Sequence Changes in a Minibinder against a Streptomyces Allene Oxide Cyclase Barrel-Like Domain Protein

The target is the allene oxide cyclase barrel-like domain-containing protein from Streptomyces.

Target sequence: MKASHALTLGALTLLPAMLIASPAQGDTDRDKDSVKQFTLTTTNSQGQFPNVTADLVGKNNKKVGFVTTNCVIVDSTPDETTTCYGSYVLKEGQLTWQNATRDPQTPYLIAITGGTGKYCEASGQIRVVRTESQPGGGLYELKVITGRKCSTS

Starting design, a minibinder: SFFRKKKFKIGDRTIYLRPILLIGYGLVYRIKYKGRRLFLKVEEDIDEETLKEKVKELLEEAEQ

Here is the predicted structure of the unmutated complex.
Amino acid sequence: MKASHALTLGALTLLPAMLIASPAQGDTDRDKDSVKQFTLTTTNSQGQFPNVTADLVGKNNKKVGFVTTNCVIVDSTPDETTTCYGSYVLKEGQLTWQNATRDPQTPYLIAITGGTGKYCEASGQIRVVRTESQPGGGLYELKVITGRKCSTS
Amino acid sequence: SFFRKKKFKIGDRTIYLRPILLIGYGLVYRIKYKGRRLFLKVEEDIDEETLKEKVKELLEEAEQ
Repeated sequence: MKASHALTLGALTLLPAMLIASPAQGDTDRDKDSVKQFTLTTTNSQGQFPNVTADLVGKNNKKVGFVTTNCVIVDSTPDETTTCYGSYVLKEGQLTWQNATRDPQTPYLIAITGGTGKYCEASGQIRVVRTESQPGGGLYELKVITGRKCSTS
Repeated sequence: SFFRKKKFKIGDRTIYLRPILLIGYGLVYRIKYKGRRLFLKVEEDIDEETLKEKVKELLEEAEQ
């Protein structure tokens, strides 16, 4: 039996480029899921400078946790600054925050430096709407940015 | 602005009040007096005459 034929190399070019066009939906979903904005009121302050706690009240005047605050004076001539830091301790996780105060006229923004649980990998800001030195307790507006990873892990 | 530095003339001294905000506590004025740090918690709407009197009392207590 004779062999059938000489085989010639076919130039078959594969074009998987169509499969590489990933949708940008992931970026849109991350932006939607990453921002939480809410307010917390403080009441029932305990302790004294530089270490204090207070209760946190959320919607419907319900206690939702507590805040701890610690301050350190940075002794620098001619003006001292104070660094304050602490945690919002909530049912679903914690949020850490920090600021330095030299001349706190405005703006009253405090950095969110991290979080746990529902607030994992948190960043964002705390806006001081009202302090505890005014009637009605402290009122704080939080803008919390978290990754979607928190909800799956 | 509810966070303001203040100063008072008390006797021959100028007393500087430097505000600190504590989340969960409120406004605290820090005062340097004779090499010491003194702290005064106040209501933010306190009038200046009342604040000055509280500062005077604080300084008098610090002398003892």

All structures and all binding outcomes given here are computed; none has been measured.

1. The first design carries four mutations, R18D, P19L, K32M and V42E, and is compared with the starting design, which serves as the first baseline. On the binder's second strand, R18 forms a salt bridge with the target's D79, while P19 beside it has little contact. K32, on the third strand, lies against the target's E80, and V42, in a loop, makes a backbone hydrogen bond to the target's S133. The interaction made by this variant is predicted to keep the strength of the baseline, which stays in place. D18 loses the salt bridge and M32 has only slight contact with E80, but L19 now reaches the target's P104 and Y108, and the backbone bond at position 42 persists. Binder residue F3 gives up those same two target residues, so the larger, apolar L19 may be compensating for it.

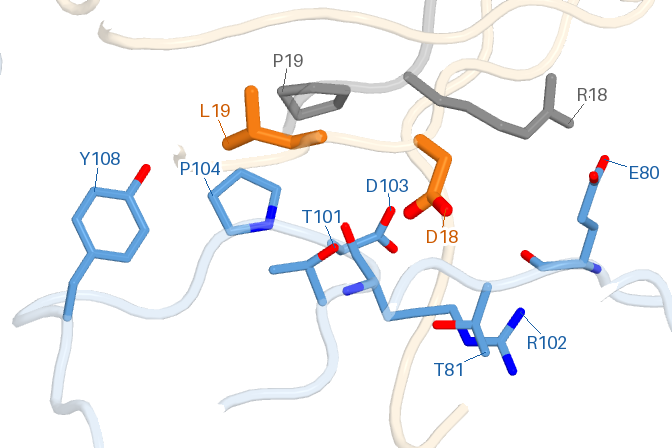
Close-up of R18D and P19L near the target's E80, T81, T101, R102, D103, P104 and Y108, with the old side chains in gray, the new ones in orange and the target's residues in blue. Here and below, any dashes link polar atoms that lie close in one sampled model; the description keeps to bonds found in a majority of the models.

2. The second design has a single mutation, G26R. G26 sits on the third strand, where its backbone hydrogen-bonds to the target's E132. Binding by the G26R variant is predicted to trail that of the baseline by a wide margin, and the mutation is not kept. The bond to E132 is gone, and R26 only grazes the target's S133. Nearby, L21 loses V128 and F3 loses Y108. The likely reason is size: glycine has no side chain, and a long arginine probably cannot be fitted here without disturbing the surrounding contacts.

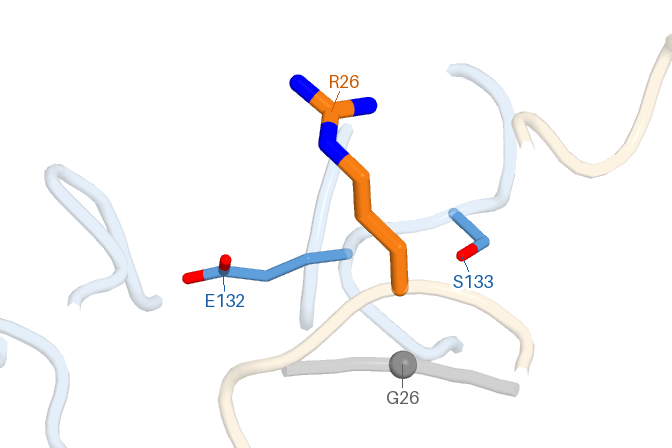
Close-up of G26R with the target's E132 and S133.

3. The third design combines L22E, I23M, L27D and R30E. L22, on strand 2, lies against the target's F49, P50, V52, T69 and C71. I23, in the following loop, fills a pocket formed by V67, Y88, W97, I110 and Y140 and adds a backbone hydrogen bond to T69. On strand 3, L27 makes a backbone hydrogen bond to S133, and R30 forms a salt bridge with E80. Introducing the four mutations into the binder greatly decreases its predicted affinity for the target, so the baseline is unchanged. The complex is no longer modelled with confidence, and no new contacts can be read from it. One plausible factor is charge, since E30 would face the target's E80 with like charge, but the four effects cannot be separated.

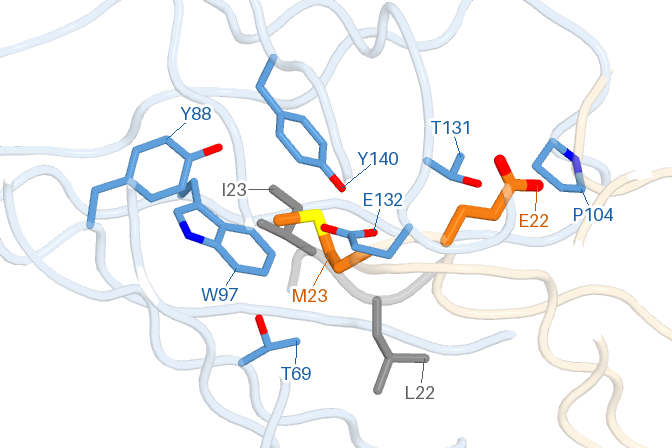
Close-up of L22E and I23M, with the variant laid onto the earlier design's pose, near the target's T69, Y88, W97, P104, T131, E132 and Y140.

4. The fourth design carries I20T, Y25F, G26P and R37N. I20, on strand 2, touches the target's F49 and T82; Y25, on strand 3, touches Q48 and V52; G26 holds its backbone bond to E132; and R37, on strand 4, lies against I73 and forms salt bridges with D75 and E80. The predicted call for the set is a large reduction in binding, and none of it is carried forward. T20 keeps F49 but loses T82, F25 shifts to S45, G47 and V52, and P26 touches E132 without the hydrogen bond. N37 has only slight contact with I73 and E80. Asparagine has no charge to pair with the two acids, which probably contributes, though the other mutations may matter as much.

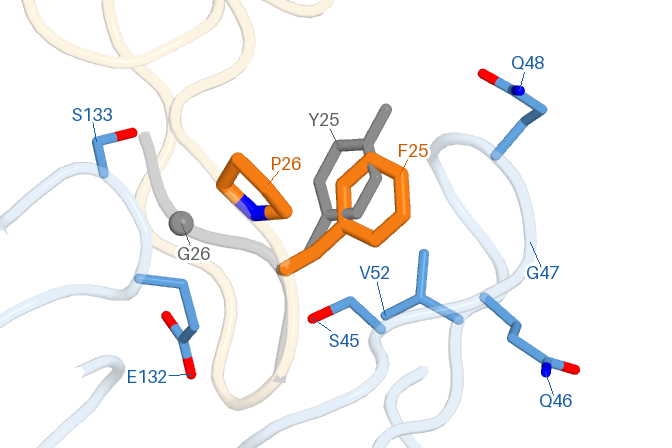
Close-up of Y25F and G26P with the target's S45, Q46, G47, Q48, V52, E132 and S133.

5. The fifth design has I23Q alone, in the loop after strand 2. The isoleucine sits among the target's V67, Y88, W97, I110 and Y140, with a backbone hydrogen bond to T69. Computed I23Q against the baseline; the predicted outcome is flat for binding, and the baseline stands. Q23 keeps the backbone bond and most of the pocket, losing V67 but gaining a hydrogen bond to Y88. That polar bond may offset the loss of an apolar side chain.

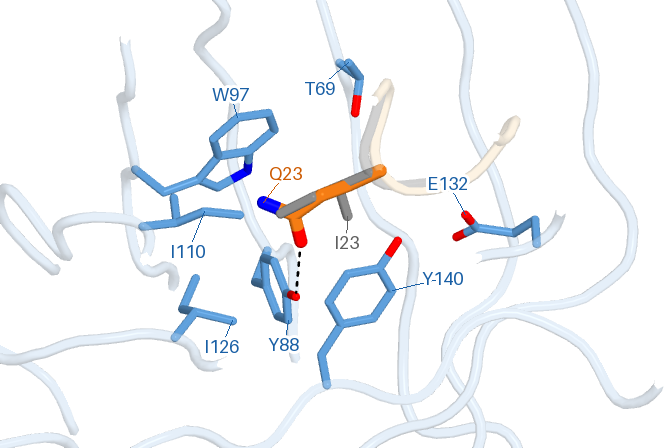
Close-up of I23Q with the target's T69, Y88, W97, I110, I126, E132 and Y140.

6. The sixth design has I20F alone, on strand 2, where the isoleucine contacts the target's F49 and T82. As a result of I20F, predicted affinity toward the target is neither gained nor lost, and I20 remains in the baseline. F20 keeps both contacts and extends to T101. Elsewhere, L22 loses V52, and Y25 exchanges Q48 for F49. The larger aromatic ring appears to be accommodated, with its added contact perhaps balanced by the loss nearby.

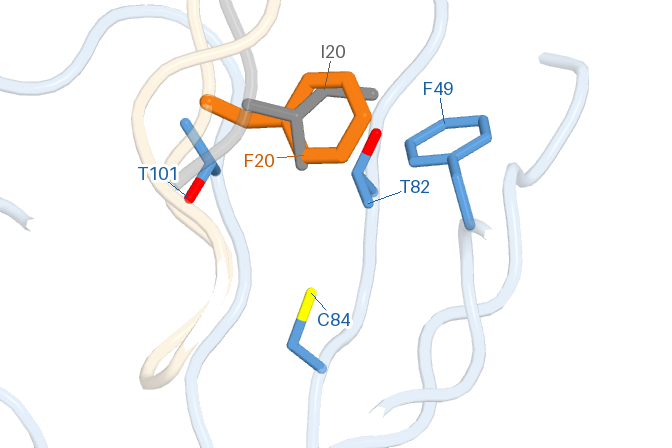
Close-up of I20F with the target's F49, T82, C84 and T101.

7. The seventh design has E43Q alone. E43 lies in the loop near the binder's C-terminal helix and only brushes the target's E132, S133 and Q134. The interaction made by the E43Q variant is predicted to keep the strength of the baseline, which is retained. Q43 makes only slight contact with S133. K32 gains a salt bridge with the target's D75, while V28 loses F49. A side chain with so little contact probably has little to contribute, even when its charge is removed.

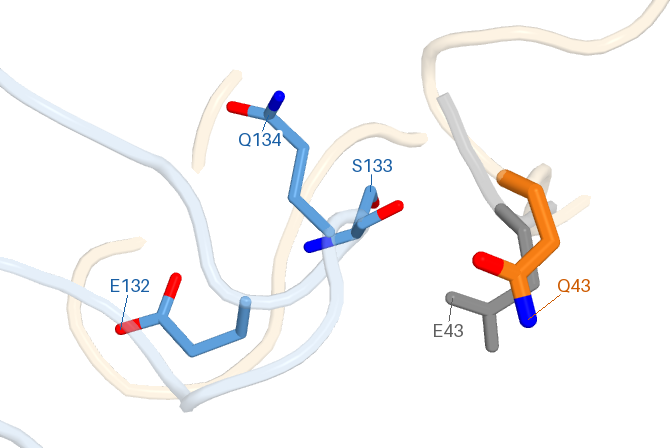
Close-up of E43Q with the target's E132, S133 and Q134.

8. The eighth design combines F2L, I23K, E43R and E44K. F2, near the N-terminus, touches the target's T131, and I23 fills the pocket lined by Y88, W97 and Y140. E43 has slight contact, while E44 bonds backbone to backbone with S133 and also touches Q134. Binding by this variant is predicted to fall far behind that of the baseline, which is kept. The binder is not placed reliably, so its contacts cannot be compared. A charged lysine is likely a poor match for the largely apolar and aromatic pocket at position 23, but the design does not isolate that mutation.

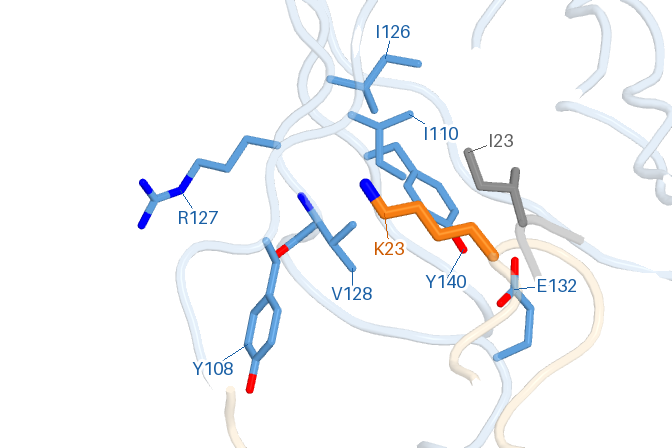
Close-up of I23K, with the variant laid onto the earlier design's pose, near the target's Y108, I110, I126, R127, V128, E132 and Y140.

9. The ninth design carries F3Y, R37K, E43M and E44L. F3, in the N-terminal segment, touches the target's P104 and Y108. R37 pairs with D75 and E80, E43 contributes little, and E44 holds S133 through its backbone. Introducing these mutations together is predicted to decrease the binder's affinity for the target sharply, and the baseline does not move. The model gives no dependable position for the binder. F3Y and R37K are both mild changes, the second preserving positive charge, so the contacts do not explain the size of the loss.

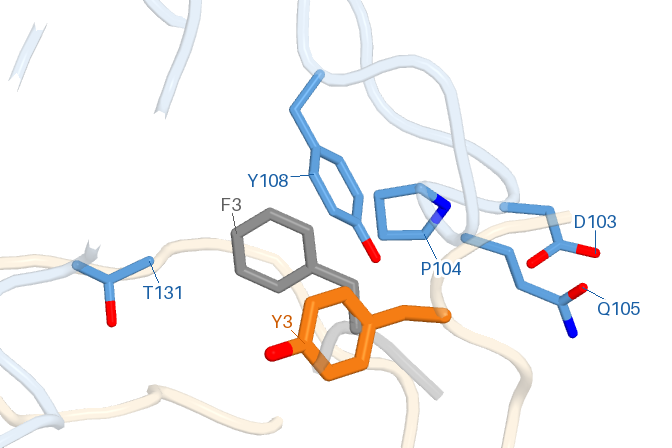
Close-up of F3Y, with the variant laid onto the earlier design's pose, near the target's D103, P104, Q105, Y108 and T131.

10. The tenth design combines R18K, G24M, R30A and E44A. R18 forms a salt bridge with the target's D79, G24 makes backbone hydrogen bonds to S45 and E132, R30 pairs with E80, and E44 bonds to S133 through its backbone. The predicted call is a plain reduction in binding, and the earlier residues stay. K18 keeps its salt bridge and adds hydrogen bonds to the backbone of E80 and R102. M24 gains V67, Y88 and Y140, and A44 retains its contacts. A30, however, has no lasting contact with the target. Loss of the charge that paired with E80 may therefore contribute, although L21 and F3 also lose contacts.

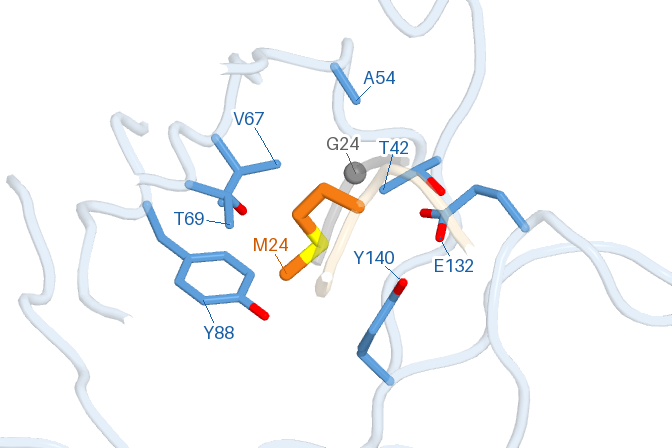
Close-up of G24M with the target's T42, A54, V67, T69, Y88, E132 and Y140.

11. The eleventh design carries L21I, G26Q, K32H and V42Q. L21, on strand 2, touches the target's V128 and T131. G26 and V42 make backbone hydrogen bonds to E132 and S133 respectively, and K32 lies against E80. Computed this set against the baseline; the predicted outcome is strongly negative for binding, and the set is dropped. No trustworthy arrangement at the interface is obtained. G26Q again puts a sizeable side chain where glycine had none, which may be part of the cause.

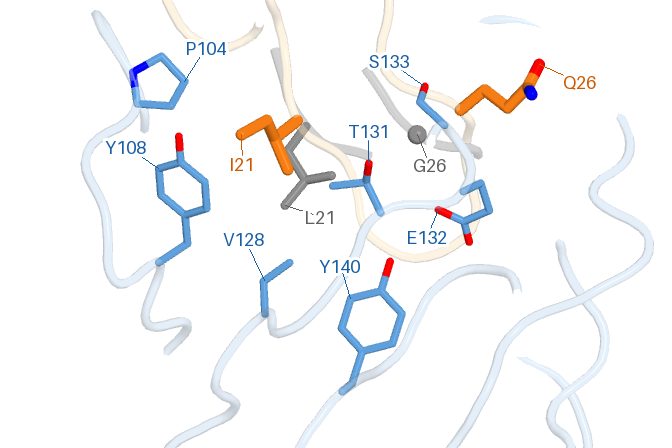
Close-up of L21I and G26Q with the target's P104, Y108, V128, T131, E132, S133 and Y140.

12. The twelfth design has S1T alone, at the binder's first residue, which has no lasting contact with the target. As a result of S1T, affinity toward the target is predicted to be neither gained nor lost, and S1 stays in the baseline. T1 also makes no lasting contact. The change is small and lies outside the working interface, which fits the lack of effect.

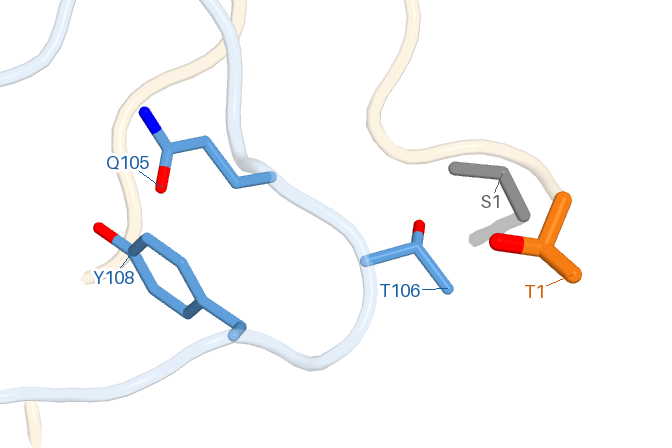
Close-up of S1T with the target's Q105, T106 and Y108.

13. The thirteenth design combines F3M, L21E, I23T and Y25H. F3 touches the target's P104 and Y108, L21 touches V128 and T131, I23 occupies its pocket, and Y25 lies against Q48 and V52. The interaction made by this variant is predicted to lose much of its strength against the baseline, which remains as it was. The complex cannot be modelled with confidence. L21E places a negative charge beside apolar V128, a probable handicap, but any of the four mutations could be responsible.

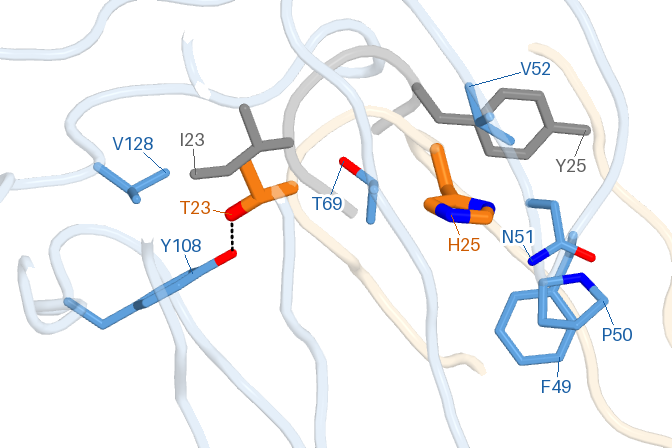
Close-up of I23T and Y25H with the target's F49, P50, N51, V52, T69, Y108 and V128.

14. The fourteenth design carries F3I, L22N, G26N and R37H. F3 lies against the target's P104 and Y108, L22 against a patch that includes F49, V52 and C71, G26 bonds to E132 through its backbone, and R37 pairs with D75 and E80. Binding by this variant is predicted to trail that of the baseline heavily, so the baseline is retained. The binder's placement is too uncertain to interpret. Polar N22 would suit the apolar patch less well than leucine, which may explain part of the loss.

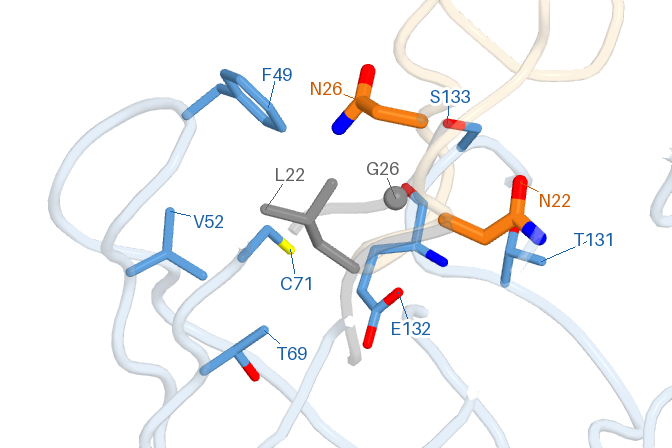
Close-up of L22N and G26N, with the variant laid onto the earlier design's pose, near the target's F49, V52, T69, C71, T131, E132 and S133.

15. The fifteenth design combines L21F, L22Y, Y25M and V28I. L21 touches the target's V128 and T131, L22 the patch around F49 and C71, Y25 Q48 and V52, and V28, on strand 3, F49. Introducing the four mutations is predicted to leave the binder's affinity for the target unchanged, and none is adopted. F21 touches P104 and T131. Y22 keeps C71 but turns to T82, C84, N99 and T101, with hydrogen bonds to T101 and the backbone of T82. M25 reaches F49, V52 and C71, while I28 has no lasting contact. The new contacts of the large, partly polar tyrosine may balance those lost elsewhere.

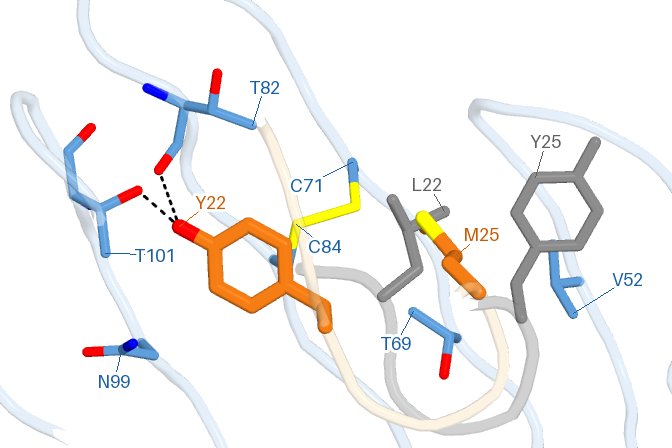
Close-up of L22Y and Y25M with the target's V52, T69, C71, T82, C84, N99 and T101.

16. The sixteenth design has K32N alone, on strand 3, where the lysine lies against the target's E80. The predicted call is that K32N does nothing to binding, and K32 is kept. N32 has only slight contact with E80, while E44 gains T131. Asparagine gives up the positive charge, so that charge is probably not critical here, perhaps because R30 and R37 also pair with E80.

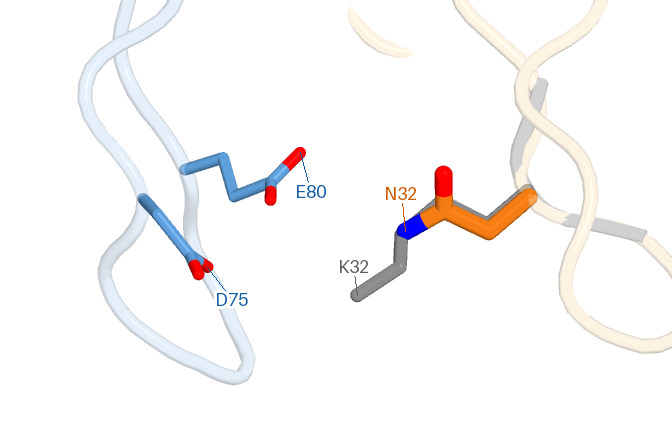
Close-up of K32N with the target's D75 and E80.

17. The seventeenth design has K5R alone. K5, in the N-terminal segment, has no lasting contact with the target. Computed K5R against the baseline; the predicted outcome is positive for binding, by a plain margin, and K5R is carried forward as part of the new baseline. R5 forms salt bridges with the target's D79 and D103. Backbone hydrogen bonds also appear from G24 to Y140 and from Y25 to E132. Both lysine and arginine are positively charged, so charge alone does not explain the gain; the larger arginine may simply engage the two acids better.

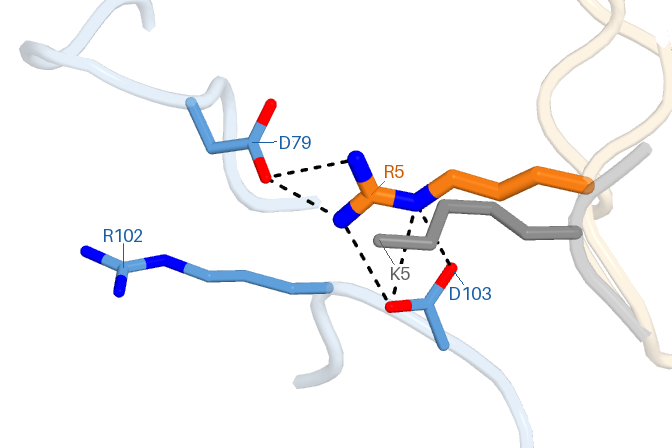
Close-up of K5R with the target's D79, R102 and D103.

18. The eighteenth design adds L22V, I23Q, L27H and R30S to the K5R baseline. There, L22 touches the target's F49, V52, T69 and C71, I23 fills its pocket, L27 bonds to S133 through its backbone, and R30 forms a salt bridge with E80. As a result of the four mutations, predicted affinity toward the target is gained, again by a plain margin, and all four join the baseline. V22 keeps only F49. Q23 adds a hydrogen bond to Y88, H27 keeps its backbone bond and gains a hydrogen bond to T131, and S30 replaces the salt bridge with a hydrogen bond to E80. R18 also gains the backbone of P78. The new polar bonds may outweigh the lost contacts, but the share of each mutation is unknown; I23Q alone made no difference in the earlier baseline.

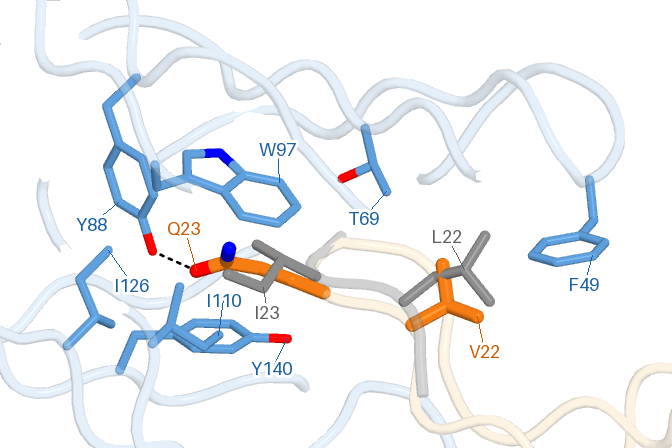
Close-up of L22V and I23Q with the target's F49, T69, Y88, W97, I110, I126 and Y140.

19. The nineteenth design carries R18N, I20D, V42A and E44L. In the current baseline, R18 forms a salt bridge with the target's D79, hydrogen-bonds to the backbone of P78 and touches E80. I20 lies against F49, I73 and T82, while V42 and E44 hold S133 through their backbones. The interaction made by this variant is predicted to lose a great deal of strength against the baseline, which is left unaltered. The model does not settle on a reliable complex. I20D would put a negative charge against apolar F49 and I73, a likely contributor, though the loss cannot be assigned to it alone.

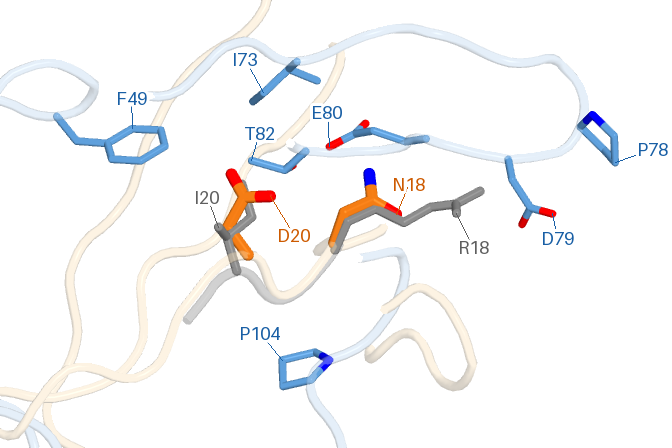
Close-up of R18N and I20D, with the variant laid onto the earlier design's pose, near the target's F49, I73, P78, D79, E80, T82 and P104.

The best design overall is therefore the eighteenth, which carries K5R, L22V, I23Q, L27H and R30S. It is predicted to bind far better than the starting design.

Final design: SFFRRKKFKIGDRTIYLRPILVQGYGHVYSIKYKGRRLFLKVEEDIDEETLKEKVKELLEEAEQ

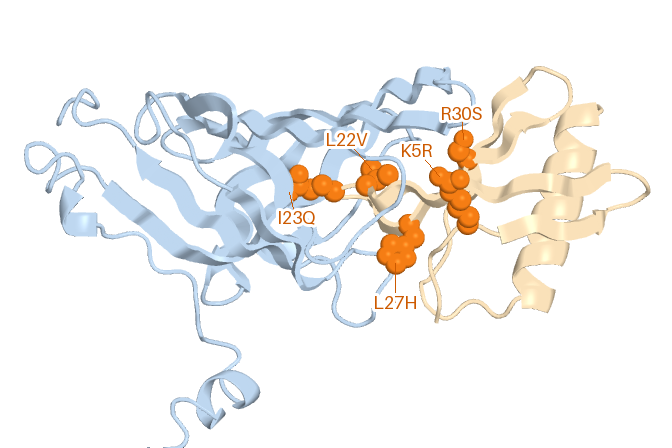
The whole final complex, with the target in pale blue, the binder in pale orange and the side chains that differ from the start as orange spheres.

What this target wants from a binder

The predictions favor a binder that meets the target's acidic residues with positive charge. The clearest case is position 5, where arginine alone improves the predicted result by engaging D79 and D103. R37 pairs with D75 and E80, and every design that replaces it does much worse, though always alongside other mutations. Not every charge is needed: K32N alone is neutral, R18D is tolerated in one combination, and serine at position 30 belongs to the best design.

Against F49, I73 and T82, position 20 favors an apolar side chain. Isoleucine and phenylalanine perform alike, whereas threonine and aspartate appear only in designs that fail badly in prediction. Position 22 accepts valine or tyrosine in combination, while glutamate and asparagine occur only in poor sets. Position 23 faces an aromatic pocket that accepts isoleucine or glutamine; the designs with methionine, lysine or threonine there all fare far worse, with the cause unresolved.

Position 26 is best left as glycine: arginine alone is very damaging in prediction, and proline, glutamine and asparagine appear only in heavily weakened designs. The backbone bonds of positions 42 and 44 to S133 also seem worth preserving, although no mutation there was tested alone. The predictions advise against bulk at position 26 and, more tentatively, against acidic side chains facing the apolar patches.